The site on this Streptomyces peptidase inhibitor family I36 protein poses a mixed chemical problem. Small aliphatic and hydroxyl side chains lie among aromatic rings, an arginine and glycine-containing backbone, so a binder must cover nonpolar surface without stranding polar groups. All structures and binding effects described here are computed predictions, not measurements.

Target sequence: MKKSRLGALAMTGAATVAMMGLATAPAQAGTAGYNLCAQATSSVYNSLCLYYNSNQEGSFAAFTRNVADLEPWIFGHIGTPNSAGQGQGVKNNAASAANPGDNCWRVYFNSNYAGASDYIGDSGYRQLIHTYNENASVKAC

Starting minibinder, 63 residues: MTKEELKSLFIFAVDAGNEEEAQKLLTELKKVLSPEEFAEFKEKIKGIVKDASEKAKKIYENM

Predicted complex (target, then binder):
């Protein structure tokens, strides 16, 4: 099963540019996956989700705390548009992230919060760029 | 609800220290997992709670 390769340049941000809003549905798909994360983590404010596919698609895992080594985690939550990656390990296998809380998170290339990282801010969601399928730890900030 | 979704919900509840929700989900997991699947899952949870809160570790101990 191949991971989605939607173009990263489609991330035109939260701009209210309604005139071009009907070109595709990548922002819609990103919002749907973000909402699933918010629902799944509603009982623990300031949680992070990591997704198997780009654009917050596929199965995901949710984190309530800093995790120095993602090795024991699996993708298990039902995703959108499907649950691609469900049952697979998270470590070095996540393509995107969401943070429905009001803090921030970093996803790290290496275990123990080391190496390159991707920042996910307050109520943010994004493609992993520096840690795309090379992710070993996560830390709140 | 699939086996894998139940596992993820249980992991989240354990990690959050939510004993009531964790116990509810554990009951459902025991209905859908074979003994072999449950043993494998319990070993996975051991790794997750290794560095978790004392509440999470206590929930694991009562699995």
């Amino acid at each position: 099963m191949k991971k989605s390769r939607l173009g990263a340049l489609a991330m035109t941000g939260a701009a209210t540019v309604a005139m071009m809003g009907l070109a595709t549905a990548p922002a819609q798909a990103g919002t749907a996956g973000y909402n699933l994360c918010a629902q799944a983590t509603s009982s623990v404010y300031n949680s992070l989700c990591l997704y198997y596919n780009s654009n917050q698609e596929g199965s995901f895992a949710a984190f309530t705390r800093n995790v120095a080594d993602l090795e024991p985690w699996i993708f298990g939550h039902i995703g959108t548009p499907n649950s691609a990656g469900q049952g697979q390990g998270v470590k070095n296998n996540a393509a995107s992230a969401a943070n429905p809380g009001d803090n921030c998170w970093r996803v790290y290339f290496n275990s123990n919060y080391a190496g390159a990282s991707d920042y996910i801010g307050d109520s943010g969601y994004r493609q992993l760029i520096h840690t795309y399928n090379e992710n070993a730890s996560v830390k709140a900030c | 609800m699939t086996k894998e979704e139940l596992k993820s919900l249980f992991i989240f509840a354990v990690d959050a220290g939510n004993e009531e929700e964790a116990q509810k989900l554990l009951t459902e997991l025991k209905k859908v997992l074979s003994p072999e699947e449950f043993a494998e899952f319990k070993e996975k949870i051991k790794g997750i709670v290794k560095d978790a809160s004392e509440k999470a570790k206590k929930i694991y101990e009562n699995m």

Each candidate carries one or two swaps in the binder and is compared with the parent sequence, meaning the best design so far.

## Candidate 1: Asp15 and Ile48

The predicted binding outcome for glutamate in place of Asp15 and arginine in place of Ile48 is a large loss. In helix 1, Asp15 hydrogen-bonds to target Thr64 and forms a salt bridge with Arg65. In helix 3, Ile48 packs against target Pro72 and Trp73, and its backbone hydrogen-bonds to Arg65. The variant has no reliable pose. Either the longer acid or the added positive charge could be responsible.

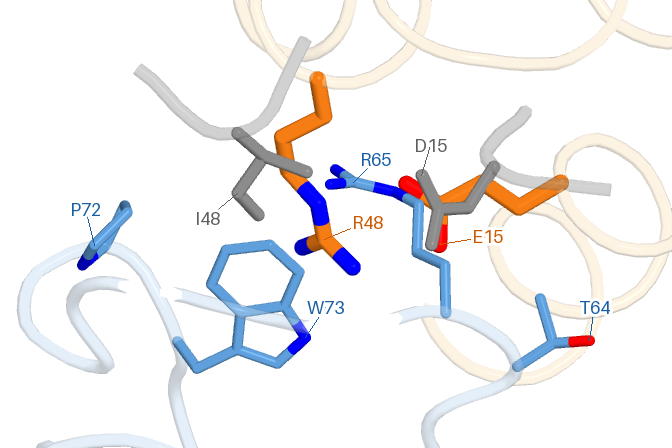
Arginine in place of Ile48 and glutamate in place of Asp15, with old side chains gray, new ones orange, and target Thr64, Arg65, Pro72 and Trp73 blue. Dashes in these pictures mark polar contacts in a single prediction; the text counts only contacts that most of the models share.

## Candidate 2: Glu5 and Ala52

Serine in place of Glu5, with proline in place of Ala52, is predicted to reduce affinity sharply. Glu5, in helix 1, shares a backbone hydrogen bond with target Gly76 and rests against Ile78, while loop residue Ala52 grazes target Arg65. No convincing complex emerges. Serine may offer too little packing surface, or proline may distort the loop.

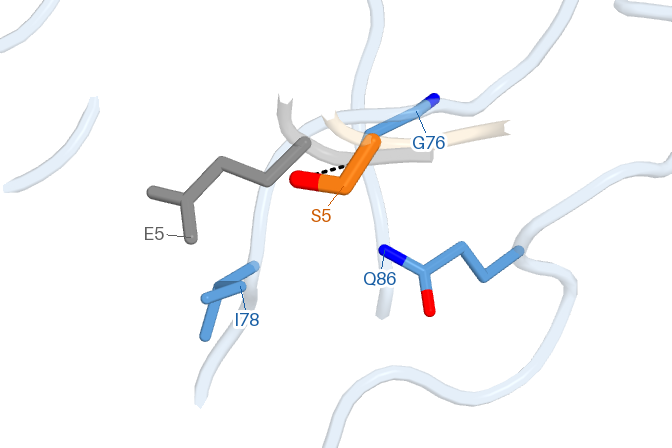
Serine in place of Glu5, beside target Gly76, Ile78 and Gln86.

## Candidate 3: Glu5 and Lys44

Modelled with the target, the variant with tyrosine in place of both Glu5 and Lys44 seems a far weaker binder. The parent's Glu5 meets target Gly76 and Ile78, and its Lys44, in helix 3, brushes target Pro72 and Ile74. The variant cannot be placed confidently, perhaps because rigid rings fit less easily than flexible chains.

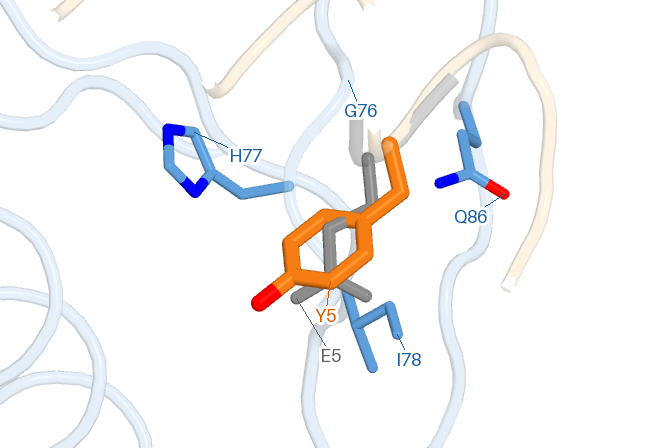
Tyrosine in place of Glu5, near target Gly76, His77, Ile78 and Gln86.

## Candidate 4: Leu9 and Glu40

Against the parent sequence, the computed outcome for tyrosine in place of Leu9 and lysine in place of Glu40 is a gain. Leu9, in helix 1, contacts only target His77, whereas tyrosine also reaches Ala40. Position 40 of the binder, in helix 3, has no stable target contact either way. The ring's reach is a plausible explanation, though the charge reversal may contribute. Both swaps carry forward.

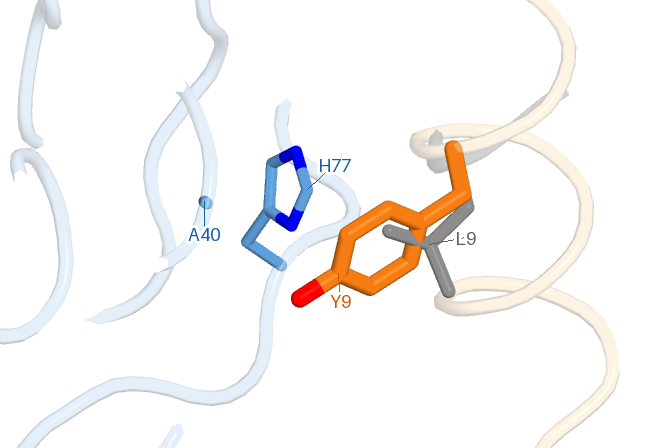
Tyrosine in place of Leu9, with target Ala40 and His77.

## Candidate 5: Glu5 and Phe12

Arginine in place of Glu5, with tyrosine in place of Phe12, is an affinity-reducing change in the model. Phe12, in helix 1, nestles among target Thr41, Val44, Ser47, Ala62 and Thr64. The pose shifts, and Tyr12 instead meets target Ala61, Ala62, Trp73 and His77, hydrogen-bonding to the Ile74 backbone. Arg5 trades target Ile78 for hydrogen bonds to Gln86 and the Thr80 backbone, and binder Ser8 loses target His77. The new bonds apparently do not repay the disturbed packing.

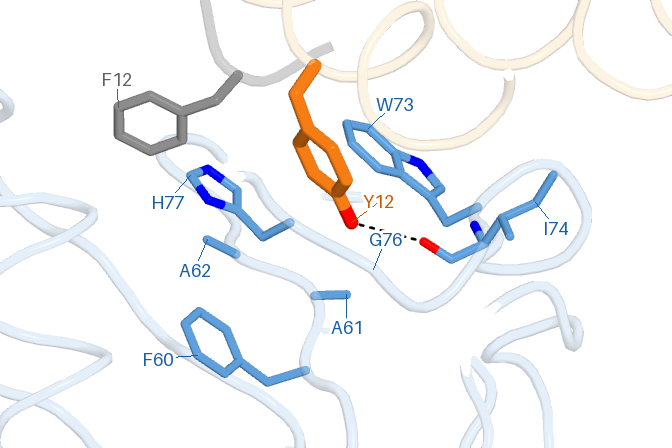
Tyrosine in place of Phe12, among target Ala61, Ala62, Trp73, Ile74 and His77.

## Candidate 6: Phe12 and Asp15

With tyrosine in place of Phe12 and lysine in place of Asp15, the modelled binder appears much weaker. It finds no dependable pose. Lysine puts a like charge where aspartate pairs with target Arg65, and tyrosine adds a hydroxyl to the ring that sits against target Val44 and Ala62. Either could be costly.

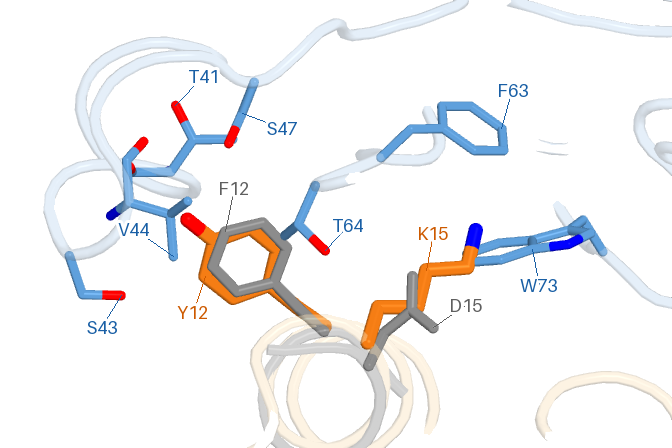
Tyrosine in place of Phe12 and lysine in place of Asp15, overlaid on the parent pose near target Thr41, Val44, Thr64 and Trp73.

## Candidate 7: Asp15

The predicted outcome for tyrosine in place of Asp15 is a large loss relative to the parent sequence. Aspartate engages target Thr64 and Arg65, and without it the binder's placement is uncertain. This lone swap suggests that a bulky neutral ring cannot stand in for a compact salt-bridge partner.

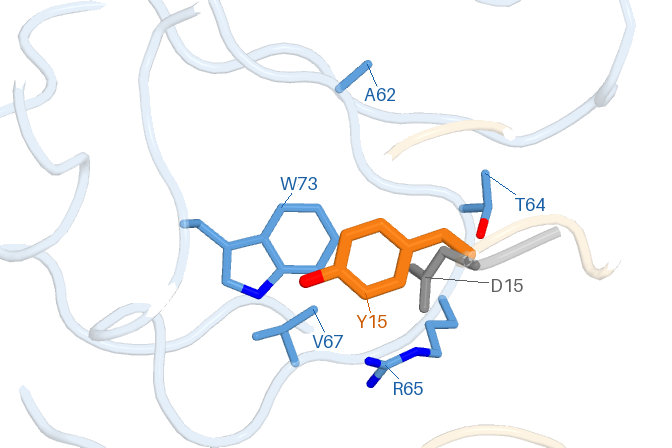
Tyrosine in place of Asp15, overlaid on the parent pose beside target Thr64, Arg65 and Trp73.

## Candidate 8: Ile45

For the binder in complex, methionine in place of Ile45 is predicted to enhance affinity. Neither residue, in helix 3, makes a lasting target contact. Elsewhere, binder Glu4 gains packing against target Gly87, while binder Ser8 loses its hydrogen bond to the target's His77 backbone. These contacts do not clearly explain the gain, though flexible methionine might adjust packing within the binder. The swap is kept.

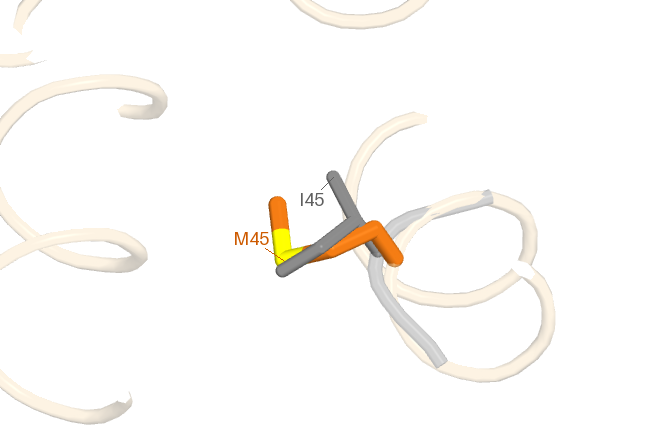
Methionine in place of Ile45, with no target residue close enough to draw.

## Candidate 9: Tyr9 and Asp15

The variant with leucine in place of both Tyr9 and Asp15 looks far weaker when modelled with the target. No trustworthy pose results. Position 9 gives up the ring that reaches target Ala40, and position 15 the charge that pairs with target Arg65. Because the starting design docks with Leu9, the missing acid is the likelier cause.

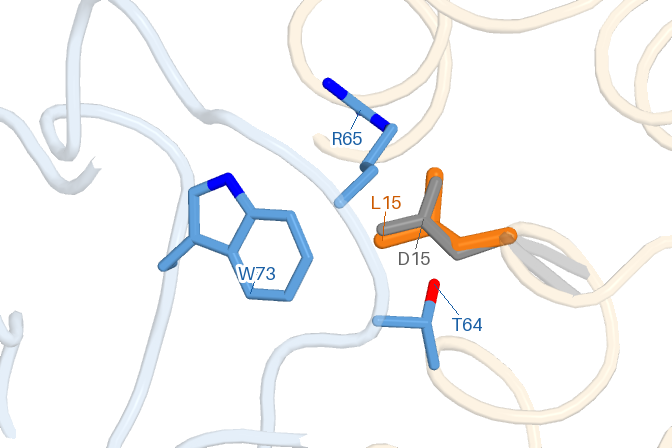
Leucine in place of Asp15, overlaid on the parent pose near target Thr64, Arg65 and Trp73.

## Candidate 10: Glu4 and Phe12

Tyrosine in place of Glu4, with leucine in place of Phe12, gives a large computed loss in binding. In the parent, Glu4 of helix 1 lies against target Gln86 and Gly87. The variant has no well-defined placement. Leucine may underfill the patch around target Val44 and Ala62, but Tyr4 could also interfere.

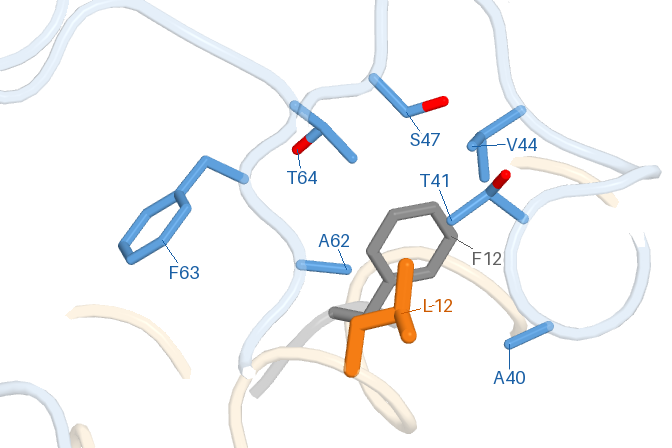
Leucine in place of Phe12, among target Thr41, Val44, Ser47, Ala62 and Thr64.

## Candidate 11: Ile48

Leucine in place of Ile48 is expected to reduce affinity severely. Isoleucine fits against target Pro72 and Trp73 while its backbone bonds to Arg65, yet its isomer yields no reliable complex. With size and hydrophobicity nearly unchanged, shape probably matters, since isoleucine branches one carbon closer to the backbone.

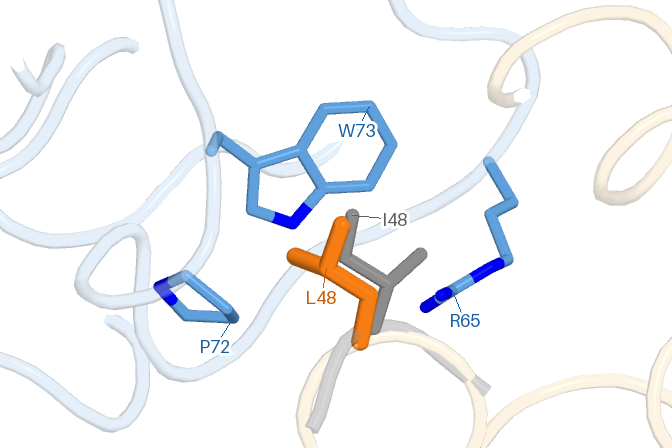
Leucine in place of Ile48, overlaid on the parent pose with target Arg65, Pro72 and Trp73.

## Candidate 12: Ser8 and Phe12

With histidine in place of both Ser8 and Phe12, the modelled variant seems a much weaker binder. Ser8, in helix 1, tucks against target Gly76 and His77 and hydrogen-bonds to the Gly76 backbone. The new pose is unresolved. Imidazole may be too bulky at position 8, or too polar for the surface that Phe12 covers.

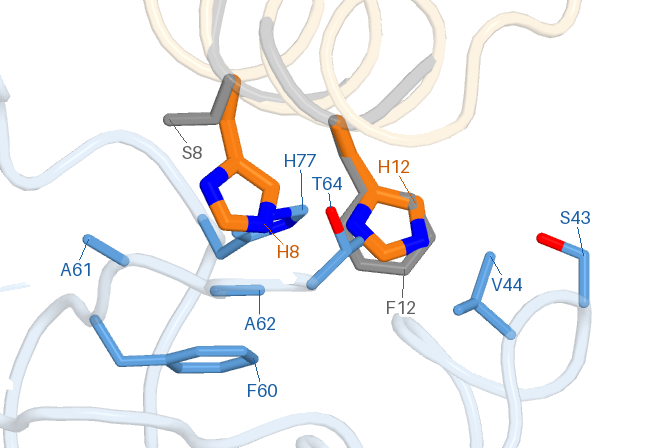
Histidine in place of Ser8 and Phe12, overlaid on the parent pose near target Val44, Ala62, Thr64 and His77.

## Candidate 13: Gln23 and Gly47

The predicted binding outcome for glutamate in place of Gln23 and leucine in place of Gly47 is a gain. Gly47, in helix 3, scarcely reaches target Pro72, whereas leucine packs against it, and binder Ala52 now settles onto target Arg65. Position 23, in helix 2, has no steady partner on the target in either form. Leucine may add nonpolar contact and stabilize its helix, although its effect is not isolated. Both swaps join the parent sequence.

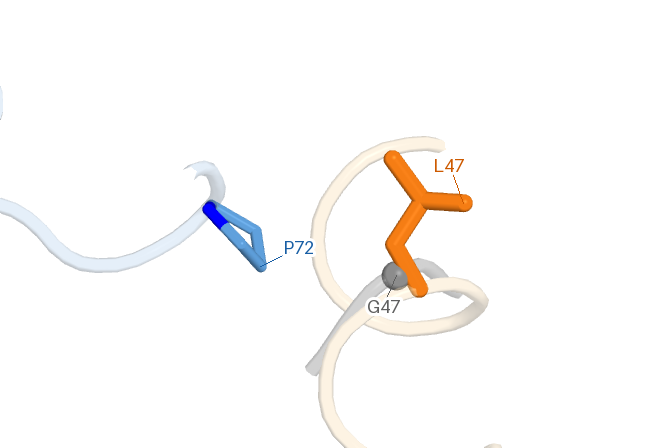
Leucine in place of Gly47, beside target Pro72.

## Candidate 14: Asp15 and Leu47

Leucine in place of Asp15, with glutamate in place of Leu47, is computed to be strongly affinity-reducing. No credible pose remains. Both swaps plausibly mismatch their partners, presenting hydrocarbon to the target's charged Arg65 and a carboxylate to its nonpolar Pro72.

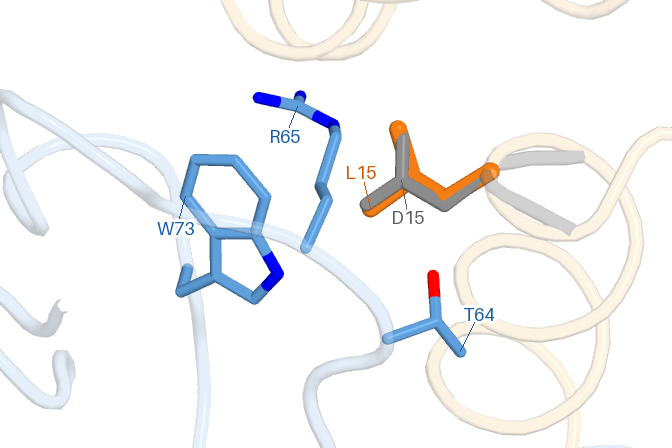
Leucine in place of Asp15, overlaid on the parent pose with target Thr64, Arg65 and Trp73.

## Candidate 15: Phe12 and Ala16

Modelled in complex, the variant with serine in place of Phe12 and histidine in place of Ala16 appears far weaker. Its position on the target is uncertain. Serine probably leaves much of the phenyl ring's patch uncovered, and histidine may crowd the spot where Ala16, in helix 1, skims target Val44 and Thr64.

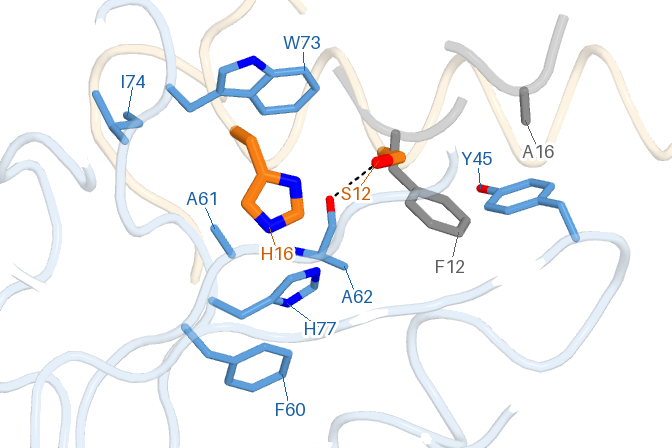
Serine in place of Phe12 and histidine in place of Ala16, with target Tyr45, Phe60, Ala62, Trp73 and His77.

## Candidate 16: Glu5 and Lys44

Compared with the parent sequence, histidine in place of Glu5 and tyrosine in place of Lys44 give a large predicted loss. His5 keeps target Ile78 and adds His77, but lacks the backbone bond to Gly76. Tyr44 retains target Pro72 and hydrogen-bonds to its backbone, but loses Ile74. Binder Lys7 also leaves target Ile74, while binder Ser8 regains its bond to the target's His77 backbone. The losses at target Gly76 and Ile74 may outweigh the additions.

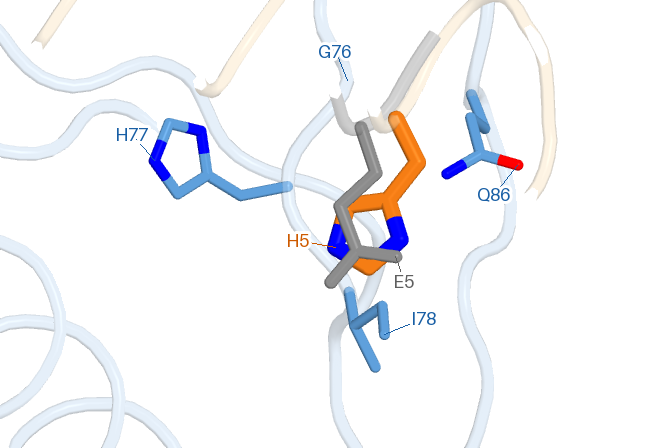
Histidine in place of Glu5, near target Gly76, His77, Ile78 and Gln86.

## The resulting design

The best design is candidate 13, which carries Tyr9, Glu23, Lys40, Met45 and Leu47. Its interface is confidently modelled, and it is predicted to bind far better than the starting design.

Final sequence: MTKEELKSYFIFAVDAGNEEEAEKLLTELKKVLSPEEFAKFKEKMKLIVKDASEKAKKIYENM

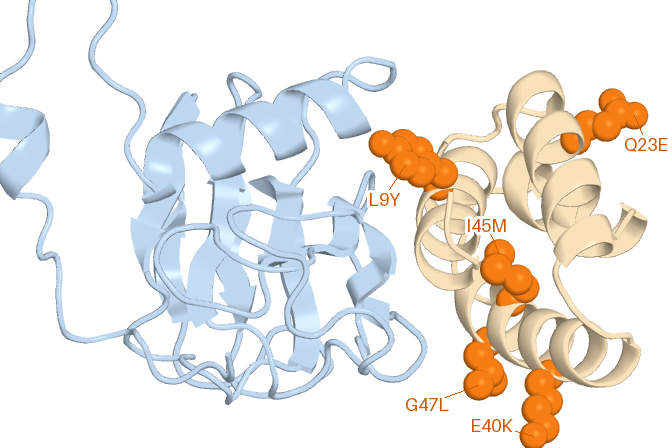
The whole final complex, with the target pale blue, the binder pale orange and side chains that differ from the start as orange spheres.

## What the predictions favor

Helices 1 and 3 carry the interface. On helix 1, the predictions favor phenylalanine at position 12 for the patch around target Val44 and Ala62, and aspartate at 15 opposite target Arg65. They also favor a small hydrogen-bonding serine at 8 beside target Gly76, tyrosine at 9 spanning target Ala40 and His77, and glutamate at 5 against target Ile78, its backbone paired with Gly76.

On helix 3, they favor isoleucine at 48 against target Pro72 and Trp73, nonpolar leucine at 47 on that proline, and flexible lysine at 44 reaching target Ile74. Methionine at 45 helps without steady target contact.

The clearest things to avoid are tyrosine at 15 and leucine at 48, each damaging alone in the models. Every candidate that replaces Glu5, Phe12 or Asp15 is predicted to bind more weakly, although most of that evidence comes from paired swaps. Overall, the predictions favor preserving these contacts and extending the packing around them.